The surface covered here is a patch where two helices, the ends of two strands and several loops of the target come together. It is mixed ground: small and greasy in places, charged in others, with stretches of exposed backbone that can take hydrogen bonds. The target is a restriction endonuclease type IV Mrr domain-containing protein from Thermoprotei, and the binder is a nanobody. The structures are models, and every effect on binding comes from how a structure prediction model scores the interface, not from an experiment.

Target sequence: MVWTWTARKIAKLIRENGVLGKIASLYVASGHAVTLNVKVGEHRVDIVASKDNVKYAIKTHLTSNPVTPKEVEEIANASSKFNAKPTLLIYGSAKIPEETLSKAKELGVKLKRVRKITLTPH

Starting nanobody sequence: QVQLQESGGGLVQAGDSLRLSCAASGRDADFNVMGWFRQAPGKEREFVAASASRTYYADSVKGRFTISRNNAKNTVYLQMNSLKPEDTAVYYCVAAYALTPRLIRDPDAFGYWGQGTQVTVSS

A model of the two together, with the target as the first chain:
Amino acid sequence: MVWTWTARKIAKLIRENGVLGKIASLYVASGHAVTLNVKVGEHRVDIVASKDNVKYAIKTHLTSNPVTPKEVEEIANASSKFNAKPTLLIYGSAKIPEETLSKAKELGVKLKRVRKITLTPH
Amino acid sequence: QVQLQESGGGLVQAGDSLRLSCAASGRDADFNVMGWFRQAPGKEREFVAASASRTYYADSVKGRFTISRNNAKNTVYLQMNSLKPEDTAVYYCVAAYALTPRLIRDPDAFGYWGQGTQVTVSS
Repeated sequence: MVWTWTARKIAKLIRENGVLGKIASLYVASGHAVTLNVKVGEHRVDIVASKDNVKYAIKTHLTSNPVTPKEVEEIANASSKFNAKPTLLIYGSAKIPEETLSKAKELGVKLKRVRKITLTPH
Repeated sequence: QVQLQESGGGLVQAGDSLRLSCAASGRDADFNVMGWFRQAPGKEREFVAASASRTYYADSVKGRFTISRNNAKNTVYLQMNSLKPEDTAVYYCVAAYALTPRLIRDPDAFGYWGQGTQVTVSS
């Protein structure tokens, strides 16, 4: 019961959702059920992933601009509406200034970096 | 599944002290925010105190109540001194994985709640 997706489902996810699909496929490959572009009221997250009754709310940073403390605050507040652990996922090489690192530690937001690579299901 | 278990409630006289405890147990019980709300009969849930990166207190308890934590045990404590009859309520432990200070006083921002422990302060 670790896998809820086939290789064809991962390929479809990537084909249909671009970079967000590539990121989501990493969660599917590690055994998560995922939902994309989720909104509750005024709050939105890019991915909600769940495994073993643990829920993660993920917002993605896709630009080369430095990662900001405001982005950390935004995912912290959004995740509270989902009873989910907040993750700010940096796709690529954007810098994470010390101020942003400190804010993430303060609020309990996980910062995760994923390098820009091609995800191709075998 | 995460559970919050309160203890330490009871009947005391005005001016007395009481110490509440709340232990979080289960998978992923490592909350960044833990705290307390209370509800008197016929009233809305009222923020009491929260422990996050800082401690936060309702004005009505500031100087009398102290919140503290033992992170190794995933346990939060509420030391209640100089108790008054108006402190009579059911006290609920609450927890969240993350909240900003703006939401910490909002009962709707907390998804994890204990069963509650009764505190009664007689005149």

Residues are numbered sequentially along each chain. In the starting model, CDR3 does most of the work. Binder Y97 packs on target A84 and K85, A98 sits on A76 and P86, and T100 meets E73 and N77 on a helix. CDR1 adds D28, which forms a salt bridge with target K85, and N32, whose side chain hydrogen-bonds to the backbone of E106 and L107. Below, each mutant is compared with the parent, meaning the best design so far.

What happens with two changes in CDR3, Y to H at position 97 and Y to I at position 112? The double mutant is a poorer predicted binder, so the starting design remains the parent. Y97 had packed on target A84 and K85, while Y112 only grazed N83. The mutant's model is too uncertain to show what replaces those contacts. Histidine is smaller and more polar than tyrosine, which may weaken the packing at 97, but the two changes can't be separated.

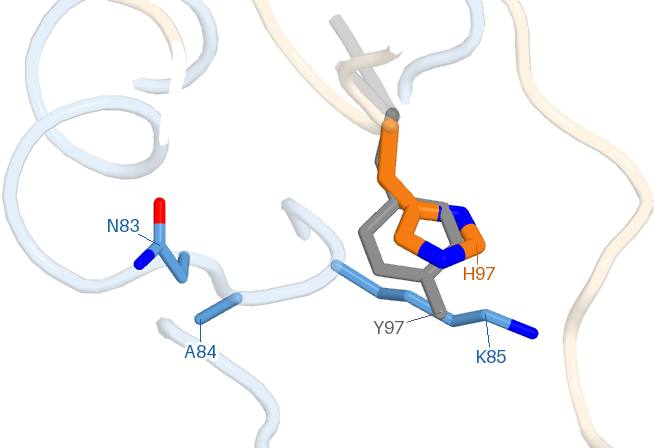
Y to H at position 97, with the old side chain in gray, the new one in orange and target residues N83, A84 and K85 in blue. The close-ups each come from a single predicted structure, whose polar contacts are dashed; the text follows the consensus of the predictions, so the two can differ.

What does a much larger side chain do at position 100, T to Y? Predicted affinity decreases, and the parent stays in place. T100 packs on target E73 and N77, and both its backbone and its side chain hydrogen-bond to N77. With tyrosine, the interface is no longer modelled with confidence. A plausible reason is bulk: a small residue fits against the helix here, and a large ring may not.

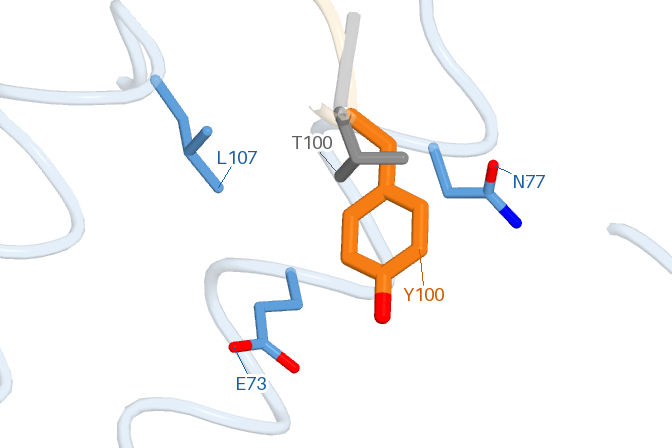
Y replaces T at position 100, shown with target residues E73, N77 and L107.

How much does the hydroxyl of Y97 matter, if the change is simply Y to F at position 97? This mutant outperforms the parent in silico and becomes the new parent. The ring still packs on target A84 and K85, and now reaches N83 as well. Phenylalanine keeps the aromatic ring and sheds a polar group, which probably suits a contact made by packing.

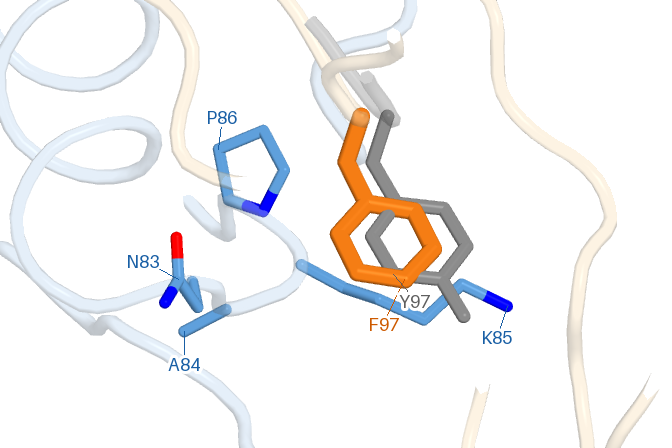
F replaces Y at position 97, beside target residues N83, A84, K85 and P86.

Can CDR1 tolerate a reversal of charge, D to R at position 28? The change is computed to be strongly unfavorable, and the parent is kept. D28 packs on target V54 and K85 and pairs its negative charge with the lysine's positive one. Arginine would put two positive charges near each other, so repulsion is the likely problem, though the mutant's own contacts can't be read with confidence.

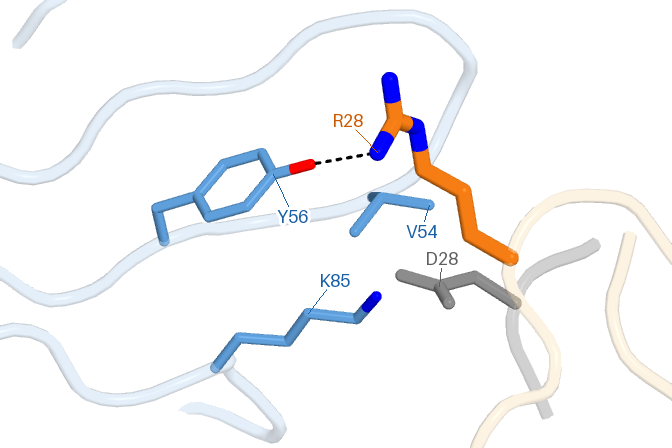
R replaces D at position 28, near target residues V54, Y56 and K85.

What about two conservative changes made together, T to S at position 100 and D to E at position 108? Even these give a poorer predicted binder, and the parent is unchanged. T100 holds N77 through packing and hydrogen bonds, while D108 hydrogen-bonds to target K81 through its own backbone. Serine lacks threonine's methyl group and glutamate is longer than aspartate, so either could disturb the loop. The pair doesn't show which one does.

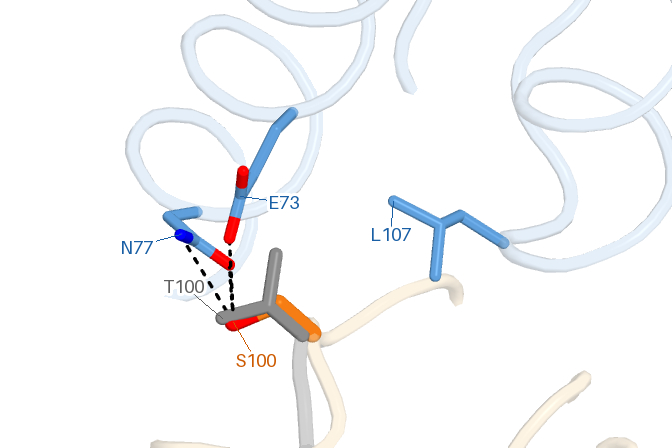
S replaces T at position 100, with target residues E73, N77 and L107 drawn.

Does position 97 need a ring, or will any greasy side chain do, as in F to I? The mutant underperforms the parent by a wide margin in silico, so F97 stays. The phenylalanine packs on target N83, A84 and K85, and no dependable contacts can be assigned to the isoleucine. Both residues are hydrophobic, which suggests that the flat aromatic ring itself matters here.

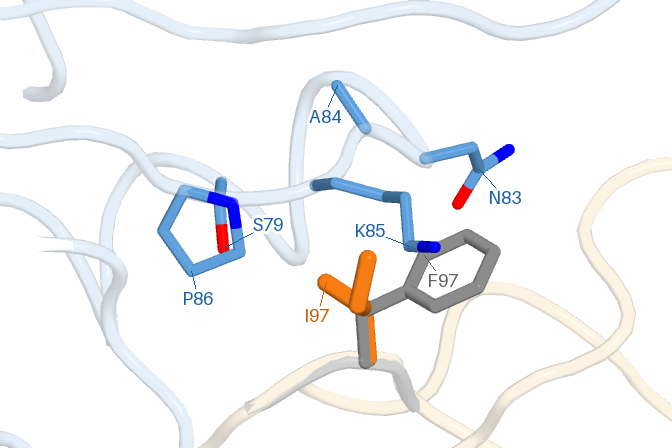
I replaces F at position 97, laid over the parent's pose with target residues S79, N83, A84, K85 and P86.

At position 112, what does Y to L do on its own? Predicted affinity increases, and this mutant becomes the parent. The tyrosine side chain had packed on target N83 and hydrogen-bonded to its backbone. Leucine gives up the hydrogen bond but keeps the packing. Nearby, A96 now packs on S80, L99 packs on N77, and the backbone of G111 hydrogen-bonds with that of S80. Those neighboring gains may outweigh the lost bond.

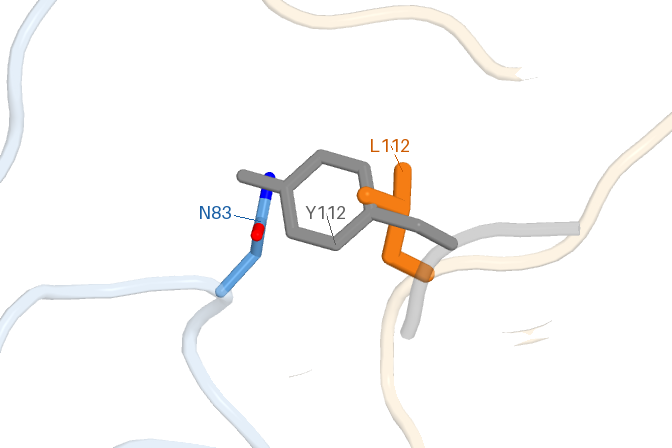
L replaces Y at position 112, next to target residue N83.

Now two changes at once: what if F goes back to Y at position 97 while G becomes S at position 111? The result is a far better predicted binder, and it is the new parent. Y97 packs on the same three target residues as F97 did, N83, A84 and K85. S111 keeps the backbone pairing with S80, and its side chain adds hydrogen bonds to the backbone of S80, F82 and N83, along with packing on K81 and F82. A96 loses its packing on S80. The serine's new polar contacts are the most visible gain, but the changes were not tested apart.

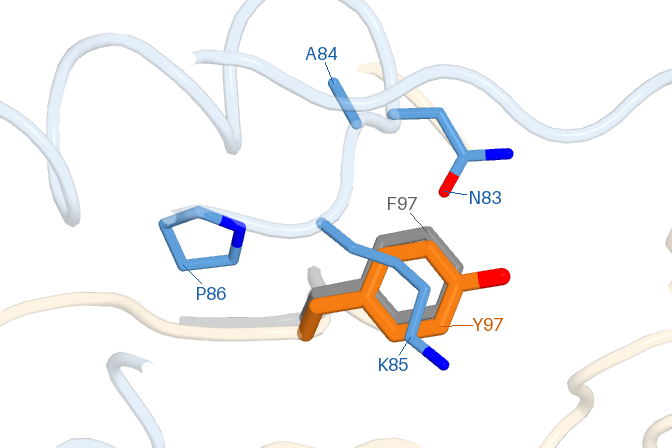
Y replaces F at position 97, with target residues N83, A84, K85 and P86.

Would smaller or differently charged groups serve in CDR3, with Y to N at position 97 and D to H at position 108? Predicted affinity falls sharply, and the parent holds. Y97 loses its ring, while D108, whose backbone hydrogen-bonds to target K81, loses its negative charge. Asparagine is small and polar, a poor replacement for an aromatic packing residue. How much the histidine contributes is unknown.

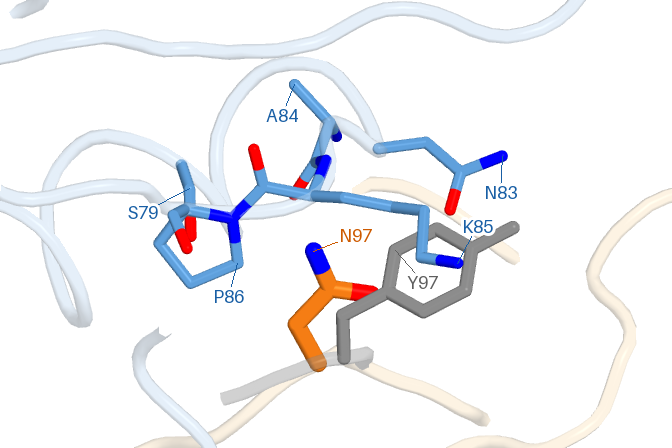
N replaces Y at position 97, laid over the parent's pose with target residues S79, N83, A84, K85 and P86.

What follows from adding bulk in two loops, R to W at position 27 and A to L at position 96? The double mutant is computed to be highly unfavorable, leaving the parent as it was. R27 packs on target D52 and V54, and A96 sits at the edge of S80. Tryptophan can't offer the positive charge that arginine holds near D52, which may be part of the cost. The larger side chain at 96 could be another part.

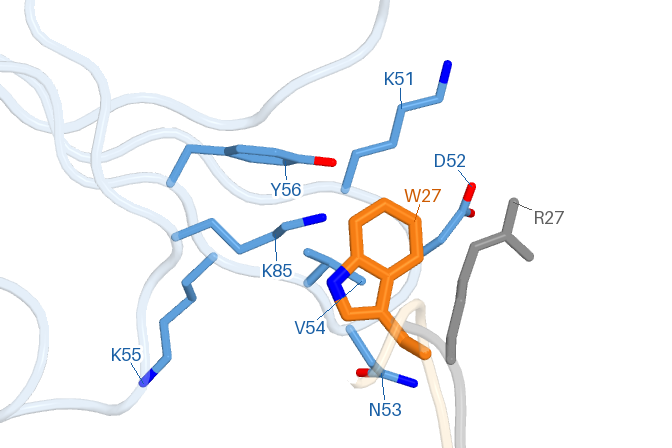
W replaces R at position 27, laid over the parent's pose among target residues K51, D52, N53, V54, K55, Y56 and K85.

Is there room for slightly more at position 98, A to V? The mutant is a far poorer predicted binder, and the parent keeps its alanine. A98 packs on target A76 and P86, and the valine can't be placed reliably. Since the change adds only a little hydrophobic bulk, a tight fit around the alanine is the likeliest explanation.

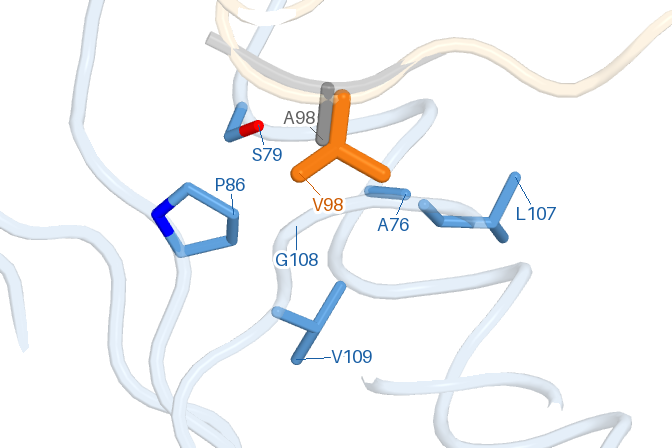
V replaces A at position 98, laid over the parent's pose with target residues A76, S79, P86, L107, G108 and V109.

How do N to K at position 32 and T to S at position 100 fare together? This pair is a better predicted binder and becomes the parent. On paper, it loses contacts: the N32 side chain's hydrogen bonds to the backbone of E106 and L107 go, and S100 keeps only its backbone hydrogen bond to N77. In return, the S53 side chain hydrogen-bonds to the backbone of E106. K32 lies loosely near K105 through G108, where its positive charge might favor E106, but the contacts don't fully account for the gain.

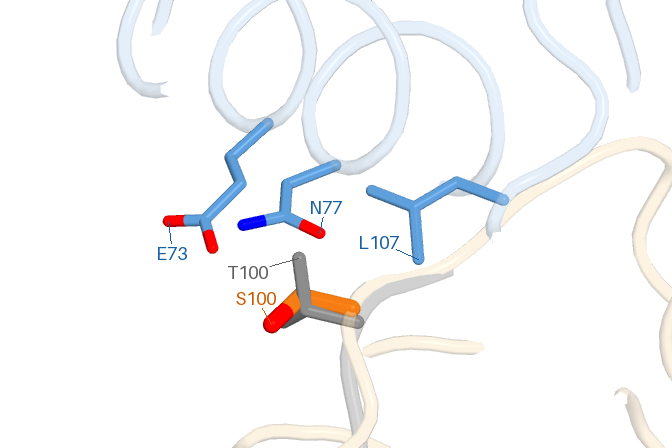
S replaces T at position 100, with target residues E73, N77 and L107.

What if position 100 takes on a negative charge, S to D? Predicted affinity drops steeply, so S100 stays. The backbone hydrogen bond to N77 survives, and K32 even gains contacts with K105 and G108. However, the aspartate sits close to target E73, and two like charges probably repel. L99 also loses its packing on N77, and S111 loses its hydrogen bond to the backbone of F82.

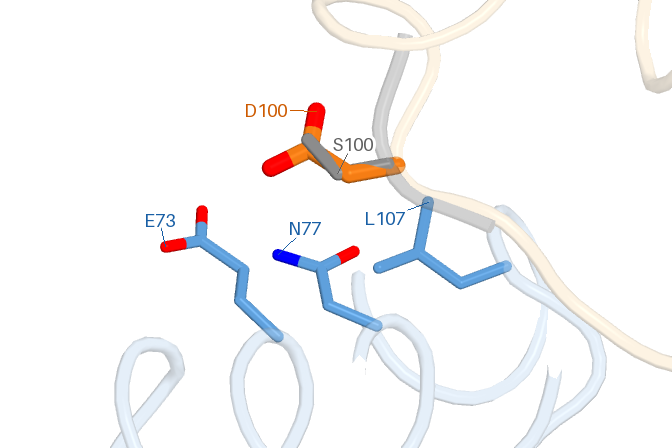
D replaces S at position 100, close to target residues E73, N77 and L107.

Can the edges of the interface be altered with R to H at position 27 and L to P at position 112? The combination underperforms the parent badly in silico, and the parent is retained. R27 packs on D52 and V54 and forms a salt bridge with D52. H27 keeps the V54 packing and hydrogen-bonds to the backbone of D52, but the salt bridge is gone. P112 hardly meets N83, where L112 packed. Either loss could matter, and the pair doesn't rank them.

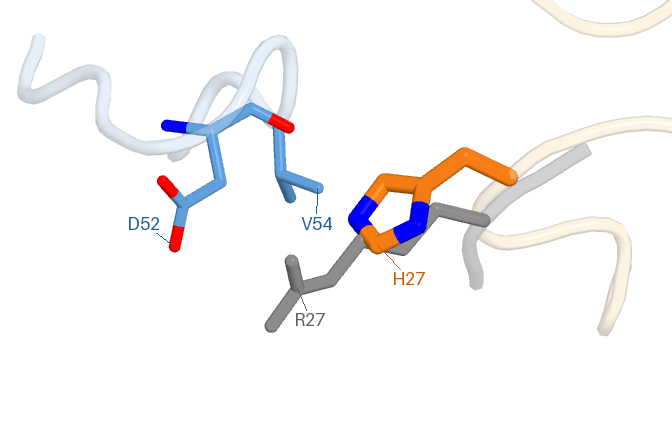
H replaces R at position 27, beside target residues D52 and V54.

And what does F to L do at position 31 in CDR1? It makes a poorer predicted binder, and the parent stands. F31 only brushes target N83, and L31 has no lasting contact with the target at all. So small a loss explains little; the ring may instead help to support the loop, though the model doesn't show that directly.

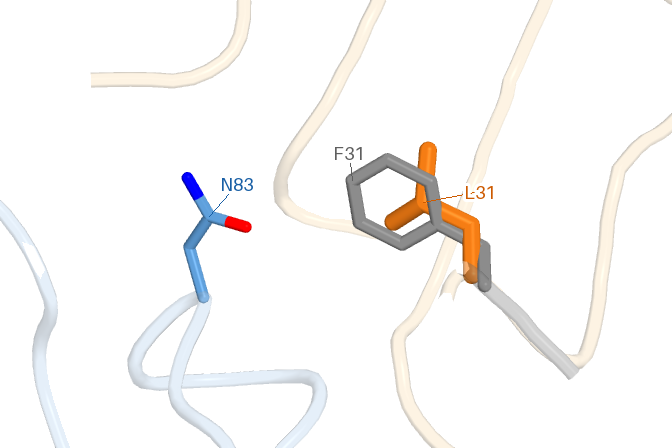
L replaces F at position 31, near target residue N83.

The overall best is therefore the parent that carries K32, S100, S111 and L112, with Y97 the same as at the start. It is predicted to bind far better than the starting design, and its interface is modelled with confidence.

Final nanobody sequence: QVQLQESGGGLVQAGDSLRLSCAASGRDADFKVMGWFRQAPGKEREFVAASASRTYYADSVKGRFTISRNNAKNTVYLQMNSLKPEDTAVYYCVAAYALSPRLIRDPDAFSLWGQGTQVTVSS

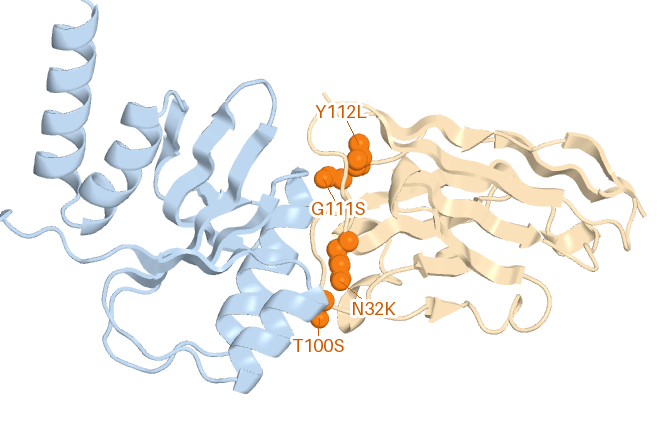
The whole final complex, with the target in pale blue, the binder in pale orange and the side chains that differ from the start as orange spheres.

What does this target want from a binder? The predictions favor a large aromatic side chain at 97, packed on N83, A84 and K85. Tyrosine and phenylalanine both serve, isoleucine fails, and histidine and asparagine appear only in losing pairs. Position 98 favors alanine against A76 and P86, with no added bulk. Position 100 favors something small and uncharged beside E73 and N77; tyrosine and aspartate both lose, while serine wins in one pair and loses in another.

Charge should match at the CDR1 edge: negative at 28 to meet K85, and, less certainly, positive at 27 to meet D52. Leucine at 112 is favored over tyrosine, while isoleucine and proline were seen only in losing pairs. Serine at 111 looks valuable for its hydrogen bonds to the target's backbone, and lysine at 32 is at least compatible with a better interface, but both arrived alongside another change. At 31, phenylalanine is favored over leucine for reasons the contacts leave open. Above all, the predictions warn against like charges facing each other and extra bulk where the fit is close.